Designing a minibinder against Cytospin-A

A lone tryptophan stands out in the binding site on Cytospin-A from Clupeocephala, offering both a broad aromatic face and a ring NH that can donate a hydrogen bond. None of the binders here has been made or assayed, so all structures and outcomes are predictions.

Target sequence: QDGFNMLLRRHGGSKRNSLLRWCQSRTQGYKNIDITNFSSSWADGLAFCAVYHSYLPSHISYSTLAPENKRENLGLAFKTGEAVGIGRTLTVEEMLRADGPNWQRVLGYVESIYRHFEM

Starting binder, 68 residues: QRPMTRRERLEAYLGRYPQFREYWRLFRERLRRRAGMESVEAVLRDNAALDTFLQLAETEIARLEAQQ

Predicted complex (target, then binder):
Amino acid sequence: QDGFNMLLRRHGGSKRNSLLRWCQSRTQGYKNIDITNFSSSWADGLAFCAVYHSYLPSHISYSTLAPENKRENLGLAFKTGEAVGIGRTLTVEEMLRADGPNWQRVLGYVESIYRHFEM
Amino acid sequence: QRPMTRRERLEAYLGRYPQFREYWRLFRERLRRRAGMESVEAVLRDNAALDTFLQLAETEIARLEAQQ
């Protein structure tokens, strides 16, 4: 009871938790989004597309995207980021690995989105 | 060299860090309450739930190892 809450409290002010809350806020109201982590929550590409759409609505037709089109969603997201100068530090293949992407690499990419638009 | 699966990482952490056994138990109870009538085994097959716990665990492990 106390142990898990202590773990959450200890890391509540961390970069991971702050960026997680930011992603959740930016994607509030987007269909098919449930961001709870920095690996499986991003694997179908929709979370990236939703964050980008929230800043660049003309670059992404979000309403036409489907969660099963993972490669297309991821490709669109990374292409969108590249078009506005966000380095393409993730690959579609690493995001689609069966055991999930490395969450620290995903966190780093999401941080670069944050820095581009919010700093 | 093959990355560890989610399940392999969980079992390794629970074995190496005894305090994580209680953290895992409490996390599972929290998930059971949110999932309603779903079994814990069904929740364990949910990659999102495992990733949430593992990322918190790995963050704490890095903190513990930096102290030594």
């Amino acid at each position: 009871q106390d142990g898990f809450n202590m773990l959450l409290r200890r890391h509540g002010g961390s970069k991971r938790n702050s960026l997680l809350r930011w992603c959740q806020s930016r994607t509030q109201g987007y269909k098919n989004i449930d961001i709870t982590n920095f690996s499986s929550s991003w694997a179908d590409g929709l979370a990236f597309c939703a964050v980008y759409h929230s800043y660049l609505p003309s670059h992404i037709s979000y309403s036409t995207l489907a969660p099963e089109n993972k490669r297309e969603n991821l490709g669109l997201a990374f292409k969108t980021g590249e078009a506005v100068g966000i380095g393409r530090t993730l690959t579609v293949e690493e995001m689609l690995r069966a055991d999930g992407p490395n969450w620290q690499r995903v966190l780093g990419y999401v941080e670069s989105i944050y820095r581009h638009f919010e700093m | 060299q093959r990355p560890m699966t989610r399940r392999e990482r969980l079992e390794a952490y629970l074995g190496r860090y005894p305090q994580f056994r209680e953290y895992w138990r409490l996390f599972r109870e929290r998930l059971r309450r949110r999932a309603g009538m779903e079994s814990v085994e069904a929740v364990l097959r949910d990659n999102a739930a495992l990733d949430t716990f593992l990322q918190l665990a790995e963050t704490e492990i890095a903190r513990l190892e930096a102290q030594q």

In the starting model, the binder's second helix lies against the target's N-terminal end, around Phe4. Its fourth helix reaches from the target's Thr36 to Ser40 stretch across to Trp103, Arg10 and His11. Each step edits the parent sequence, meaning the best design so far.

Step 1. What does R63P do in the binder's fourth helix?

Result: It underperforms in silico and is dropped. Binder Arg63 rests against target Arg10 despite their like charges. Proline removes that repulsion, but the variant cannot be placed reliably on the target, possibly because proline disrupts the helix.

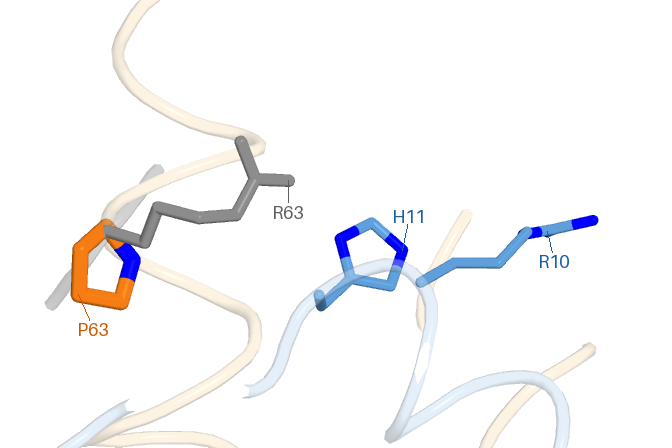
R63P beside target Arg10 and His11, with the old side chain gray, the new one orange and target residues blue. Each close-up shows one of several predicted models, with close polar atoms joined by dashes; the discussion ignores those that don't recur across predictions.

Step 2. How does R30I fare in the second helix?

Result: The variant underperforms by a wide margin in silico, so arginine stays. Binder Arg30 lies against target Phe4, and with isoleucine the binding arrangement becomes uncertain. A short, branched side chain may be unable to cover the ring as arginine does.

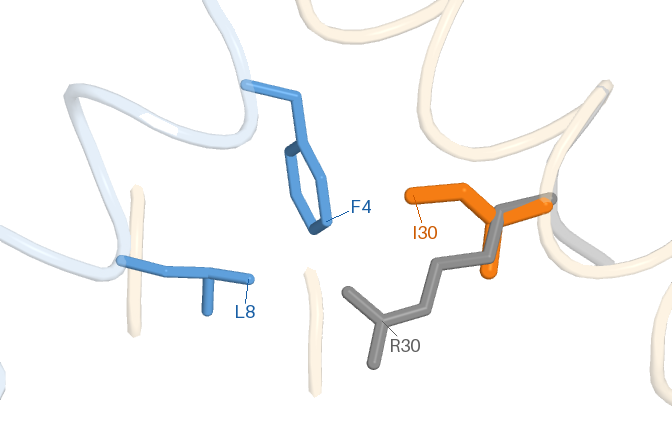
R30I, laid onto the parent's pose, with target Phe4 and Leu8.

Step 3. What follows from Q55E, in the fourth helix?

Result: This edit outperforms the parent sequence in silico and is carried forward. Binder Gln55 already hydrogen-bonds to the target's Arg16, Ser39 and Phe38 backbone. Glutamate keeps these partners, forms a salt bridge with Arg16 and adds a bond to the Ser39 backbone. A negative charge likely suits a pocket lined with an arginine and hydrogen-bond donors.

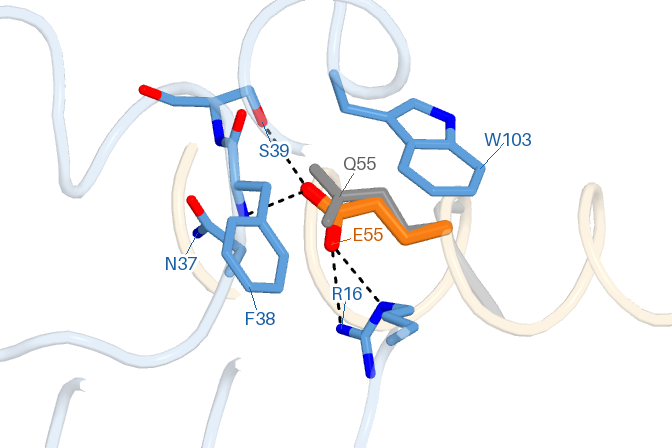
Q55E among target Arg16, Asn37, Phe38, Ser39 and Trp103.

Step 4. What about E58L, one turn along that helix?

Result: It underperforms heavily in silico and is set aside. Binder Glu58 both touches target Trp103 and hydrogen-bonds to it. Leucine cannot make that bond, which may contribute, though the model gives no dependable arrangement to inspect.

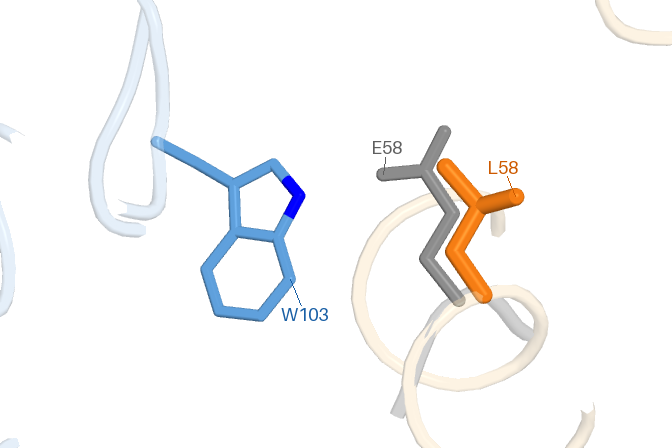
E58L next to target Trp103.

Step 5. How does the design respond to R9M in the first helix?

Result: In silico it underperforms badly, and Arg9 is retained. Binder Arg9 only grazes target Trp103, and methionine makes no lasting contact. Elsewhere, binder Asp51 loses hydrogen bonds to target Ser39 and the Ser40 backbone, and binder Thr5 leaves target Asp99. The arginine may therefore support the interface indirectly.

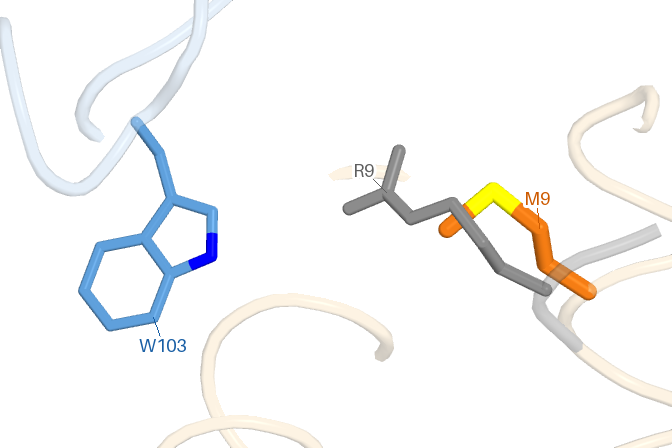
R9M near target Trp103.

Step 6. What happens with T52L in the fourth helix?

Result: Leucine underperforms threonine in silico and is not kept. Binder Thr52 hydrogen-bonds to the backbone of target Thr36, whereas leucine merely brushes target Arg16, Thr36 and Asn37. This polar loop seems better served by a small hydroxyl than by added bulk.

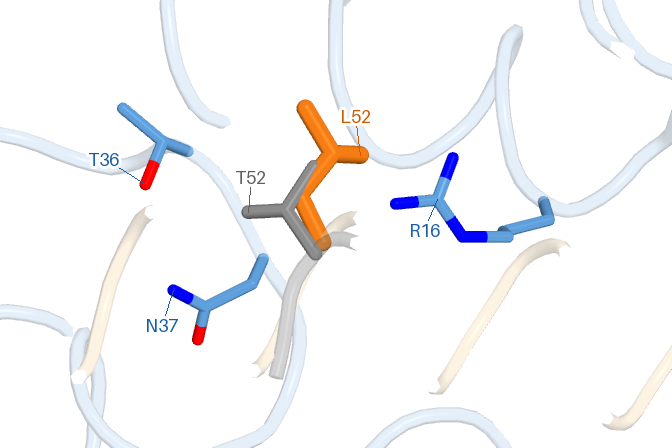
T52L with target Arg16, Thr36 and Asn37.

Step 7. Does L56K, also in the fourth helix, make a difference?

Result: It roughly matches the parent sequence in silico, and Leu56 remains. The binder's leucine contacts target Phe4, Leu8 and Arg16. Lysine still meets Leu8 but brings its charge near Arg16, while binder Glu60 loses its salt bridge to target Arg10. These contacts do not explain the even outcome.

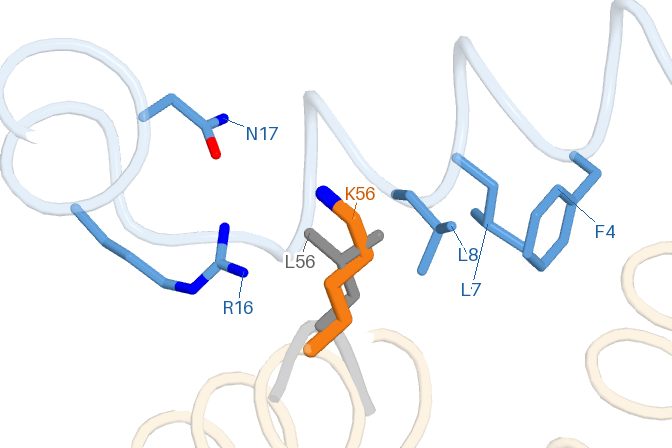
L56K amid target Phe4, Leu7, Leu8, Arg16 and Asn17.

Step 8. What does an aromatic ring in the first helix, R9F, bring?

Result: The design greatly underperforms in silico, leaving the parent sequence unchanged. Binder Arg9 has only a glancing contact with target Trp103, yet the phenylalanine variant finds no convincing placement. Both hydrophobic replacements fare poorly, suggesting a role for arginine's charge or polarity.

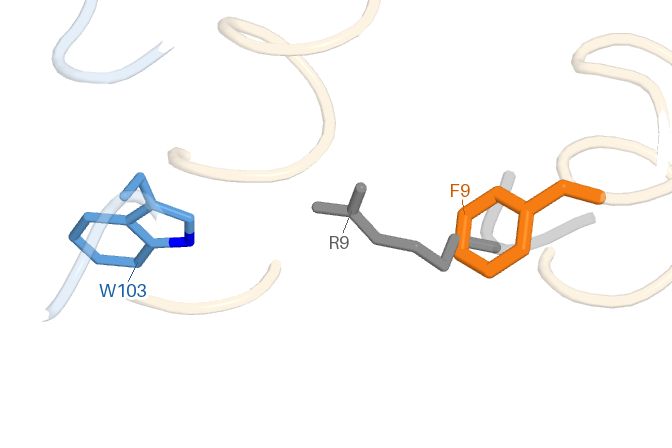
R9F, superimposed on the parent's pose, with target Trp103.

Step 9. How does F27I play out in the second helix?

Result: It underperforms in silico, so binder Phe27 stays. Isoleucine preserves the contact with target Phe4 and adds target Leu7. Some polar contacts appear elsewhere, but binder Glu55 loses its hydrogen bonds to target Ser39. Replacing the flat ring may shift the binder at that pocket's expense.

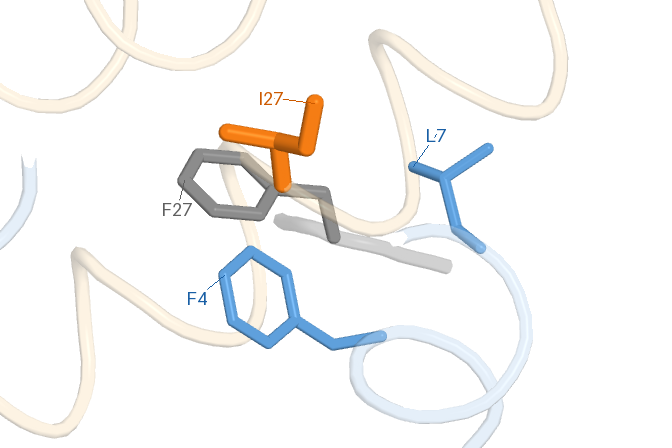
F27I beside target Phe4 and Leu7.

Step 10. What comes of swapping acid for amide with E58Q?

Result: The amide underperforms in silico and is discarded. Binder Gln58 touches and hydrogen-bonds to target Trp103 just as glutamate does, so the direct contacts leave the difference unexplained. The negative charge itself may matter.

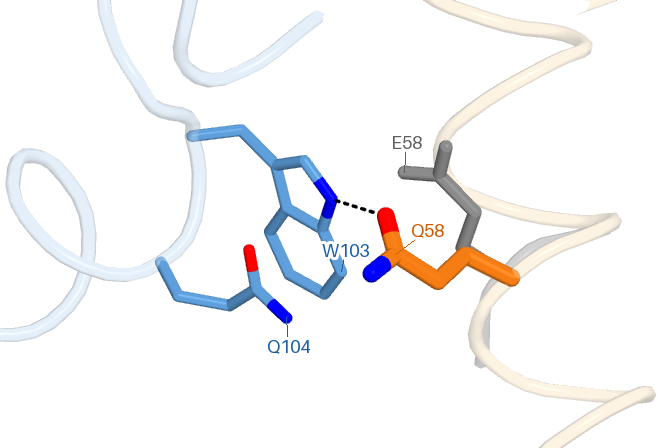
E58Q with target Trp103 and Gln104.

Step 11. What is the effect of T59L in the fourth helix?

Result: The variant outperforms in silico and becomes the parent sequence. Binder Thr59 touches only target His11, while leucine also reaches target Arg16 and Trp103. The larger nonpolar side chain probably fills the space among them, outweighing a lost hydrogen bond between binder Asp51 and target Ser39.

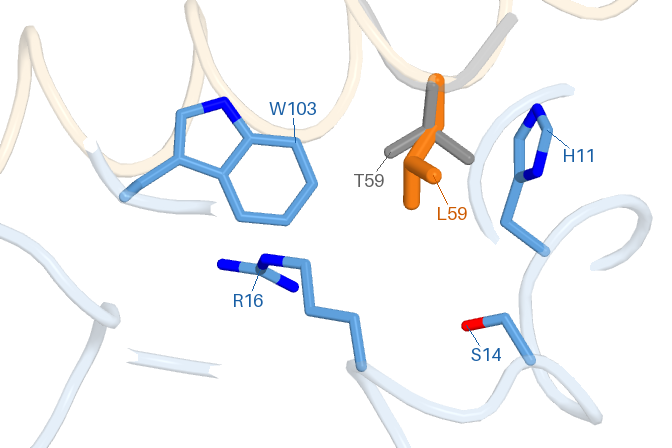
T59L among target His11, Ser14, Arg16 and Trp103.

Step 12. Where does L26E, in the second helix, leave the design?

Result: Glutamate outperforms leucine in silico and joins the parent sequence. Binder Leu26 lies against target Gln1, Gly3 and Phe4, whereas Glu26 hydrogen-bonds to the backbone of Gly3 and Phe4. These residues begin a helix, so the carboxylate plausibly caps its free NH groups, making up for the like charge of nearby target Asp2.

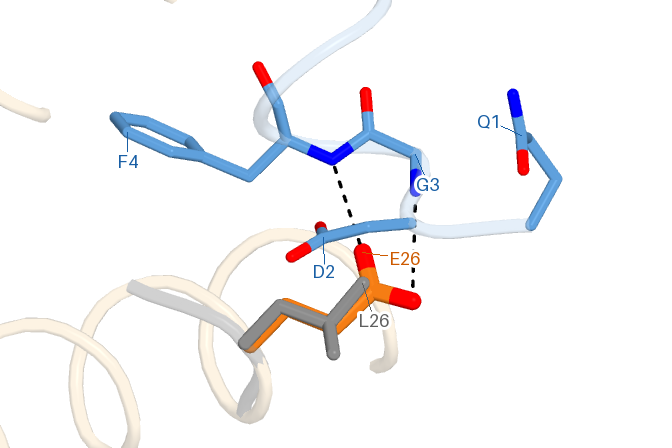
L26E with target Gln1, Asp2, Gly3 and Phe4.

Step 13. How does the fourth helix take E60N?

Result: This variant underperforms sharply in silico and is dropped. Binder Glu60 lies along target Leu7, forms a salt bridge with target Arg10 and hydrogen-bonds to target His11. Asparagine engages only His11, apparently lacking the reach and charge to hold the others.

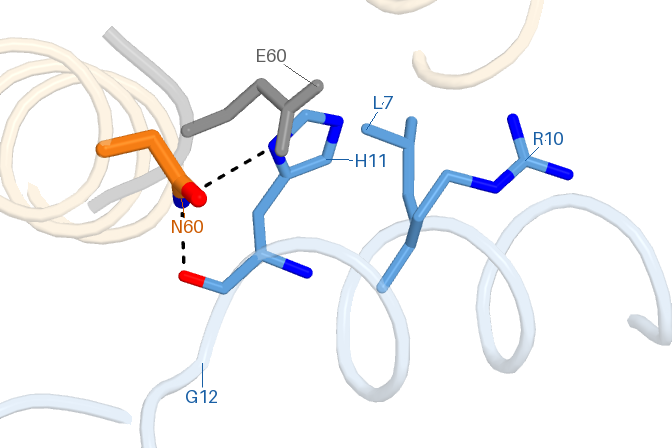
E60N near target Leu7, Arg10, His11 and Gly12.

Step 14. What does E58L do now that the binder carries Leu59 and Glu26?

Result: Again it underperforms heavily in silico, and Glu58 stays. This time the binder's leucine settles against target Trp103, but glutamate's hydrogen bond is gone. Taken with E58Q, this suggests that the position needs a charged acceptor more than nonpolar contact.

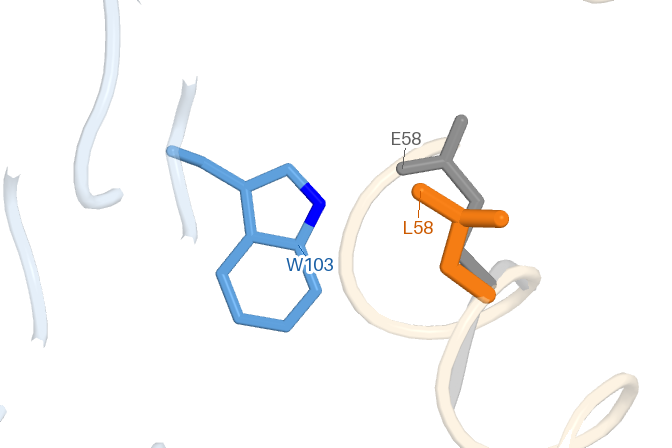
E58L in the updated parent, beside target Trp103.

Step 15. Does R2V, in the binder's opening loop, change anything?

Result: The two designs are about level in silico, and the edit is not adopted. Neither arginine nor valine holds a persistent contact with the target, which fits a position outside the interface.

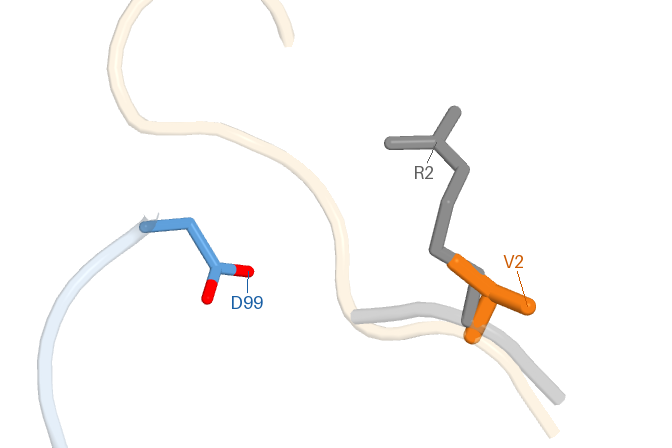
R2V shown with target Asp99.

Step 16. What happens when E55Q restores the binder's original glutamine?

Result: The reversal underperforms by a large margin in silico, so glutamate is kept. Glutamine occupies the same pocket but gives up the salt bridge to target Arg16 and the bond to the target's Ser39 backbone. This mirrors step 3 and supports the inference that the pocket prefers a charge.

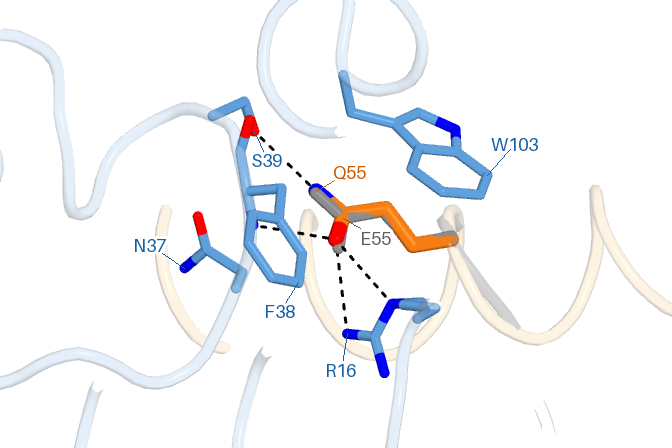
E55Q among target Arg16, Asn37, Phe38, Ser39 and Trp103.

The best design carries Q55E, T59L and L26E. It far outperforms the starting binder in silico, and its interface is predicted with confidence.

Final sequence: QRPMTRRERLEAYLGRYPQFREYWREFRERLRRRAGMESVEAVLRDNAALDTFLELAELEIARLEAQQ

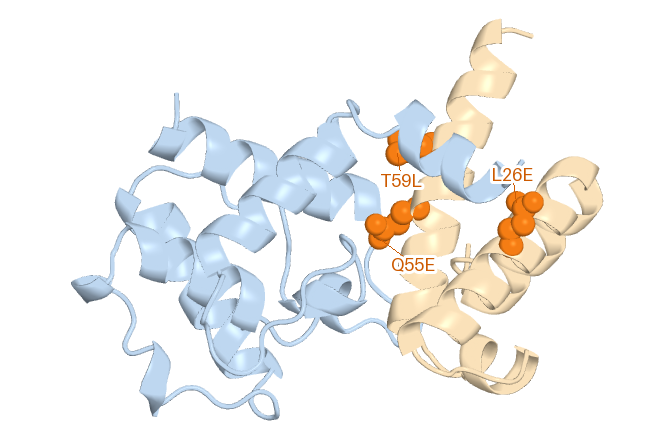
The final complex, with the target pale blue, the binder pale orange and the side chains changed by L26E, Q55E and T59L as orange spheres.

For this target, the predictions favor well-placed glutamates on the binder. Glu55 pairs with the target's Arg16 and its Phe38 and Ser39 backbone, Glu58 with target Trp103, Glu60 with target Arg10 and His11, and Glu26 with the start of the target's first helix. They also favor leucine at binder position 59, between target His11, Arg16 and Trp103. Target Phe4 is best covered by the binder's aromatic Phe27 and long Arg30, while the small polar Asp51 and Thr52 of the binder meet the target's Thr36 to Ser40 stretch.

Binder positions 2 and 56 each tolerate the one replacement tried. The predictions argue against neutral side chains at binder positions 55, 58 and 60, isoleucine at 27 or 30, leucine at 52 and proline at 63. They also disfavor hydrophobic replacements for binder Arg9, even though it hardly reaches the target.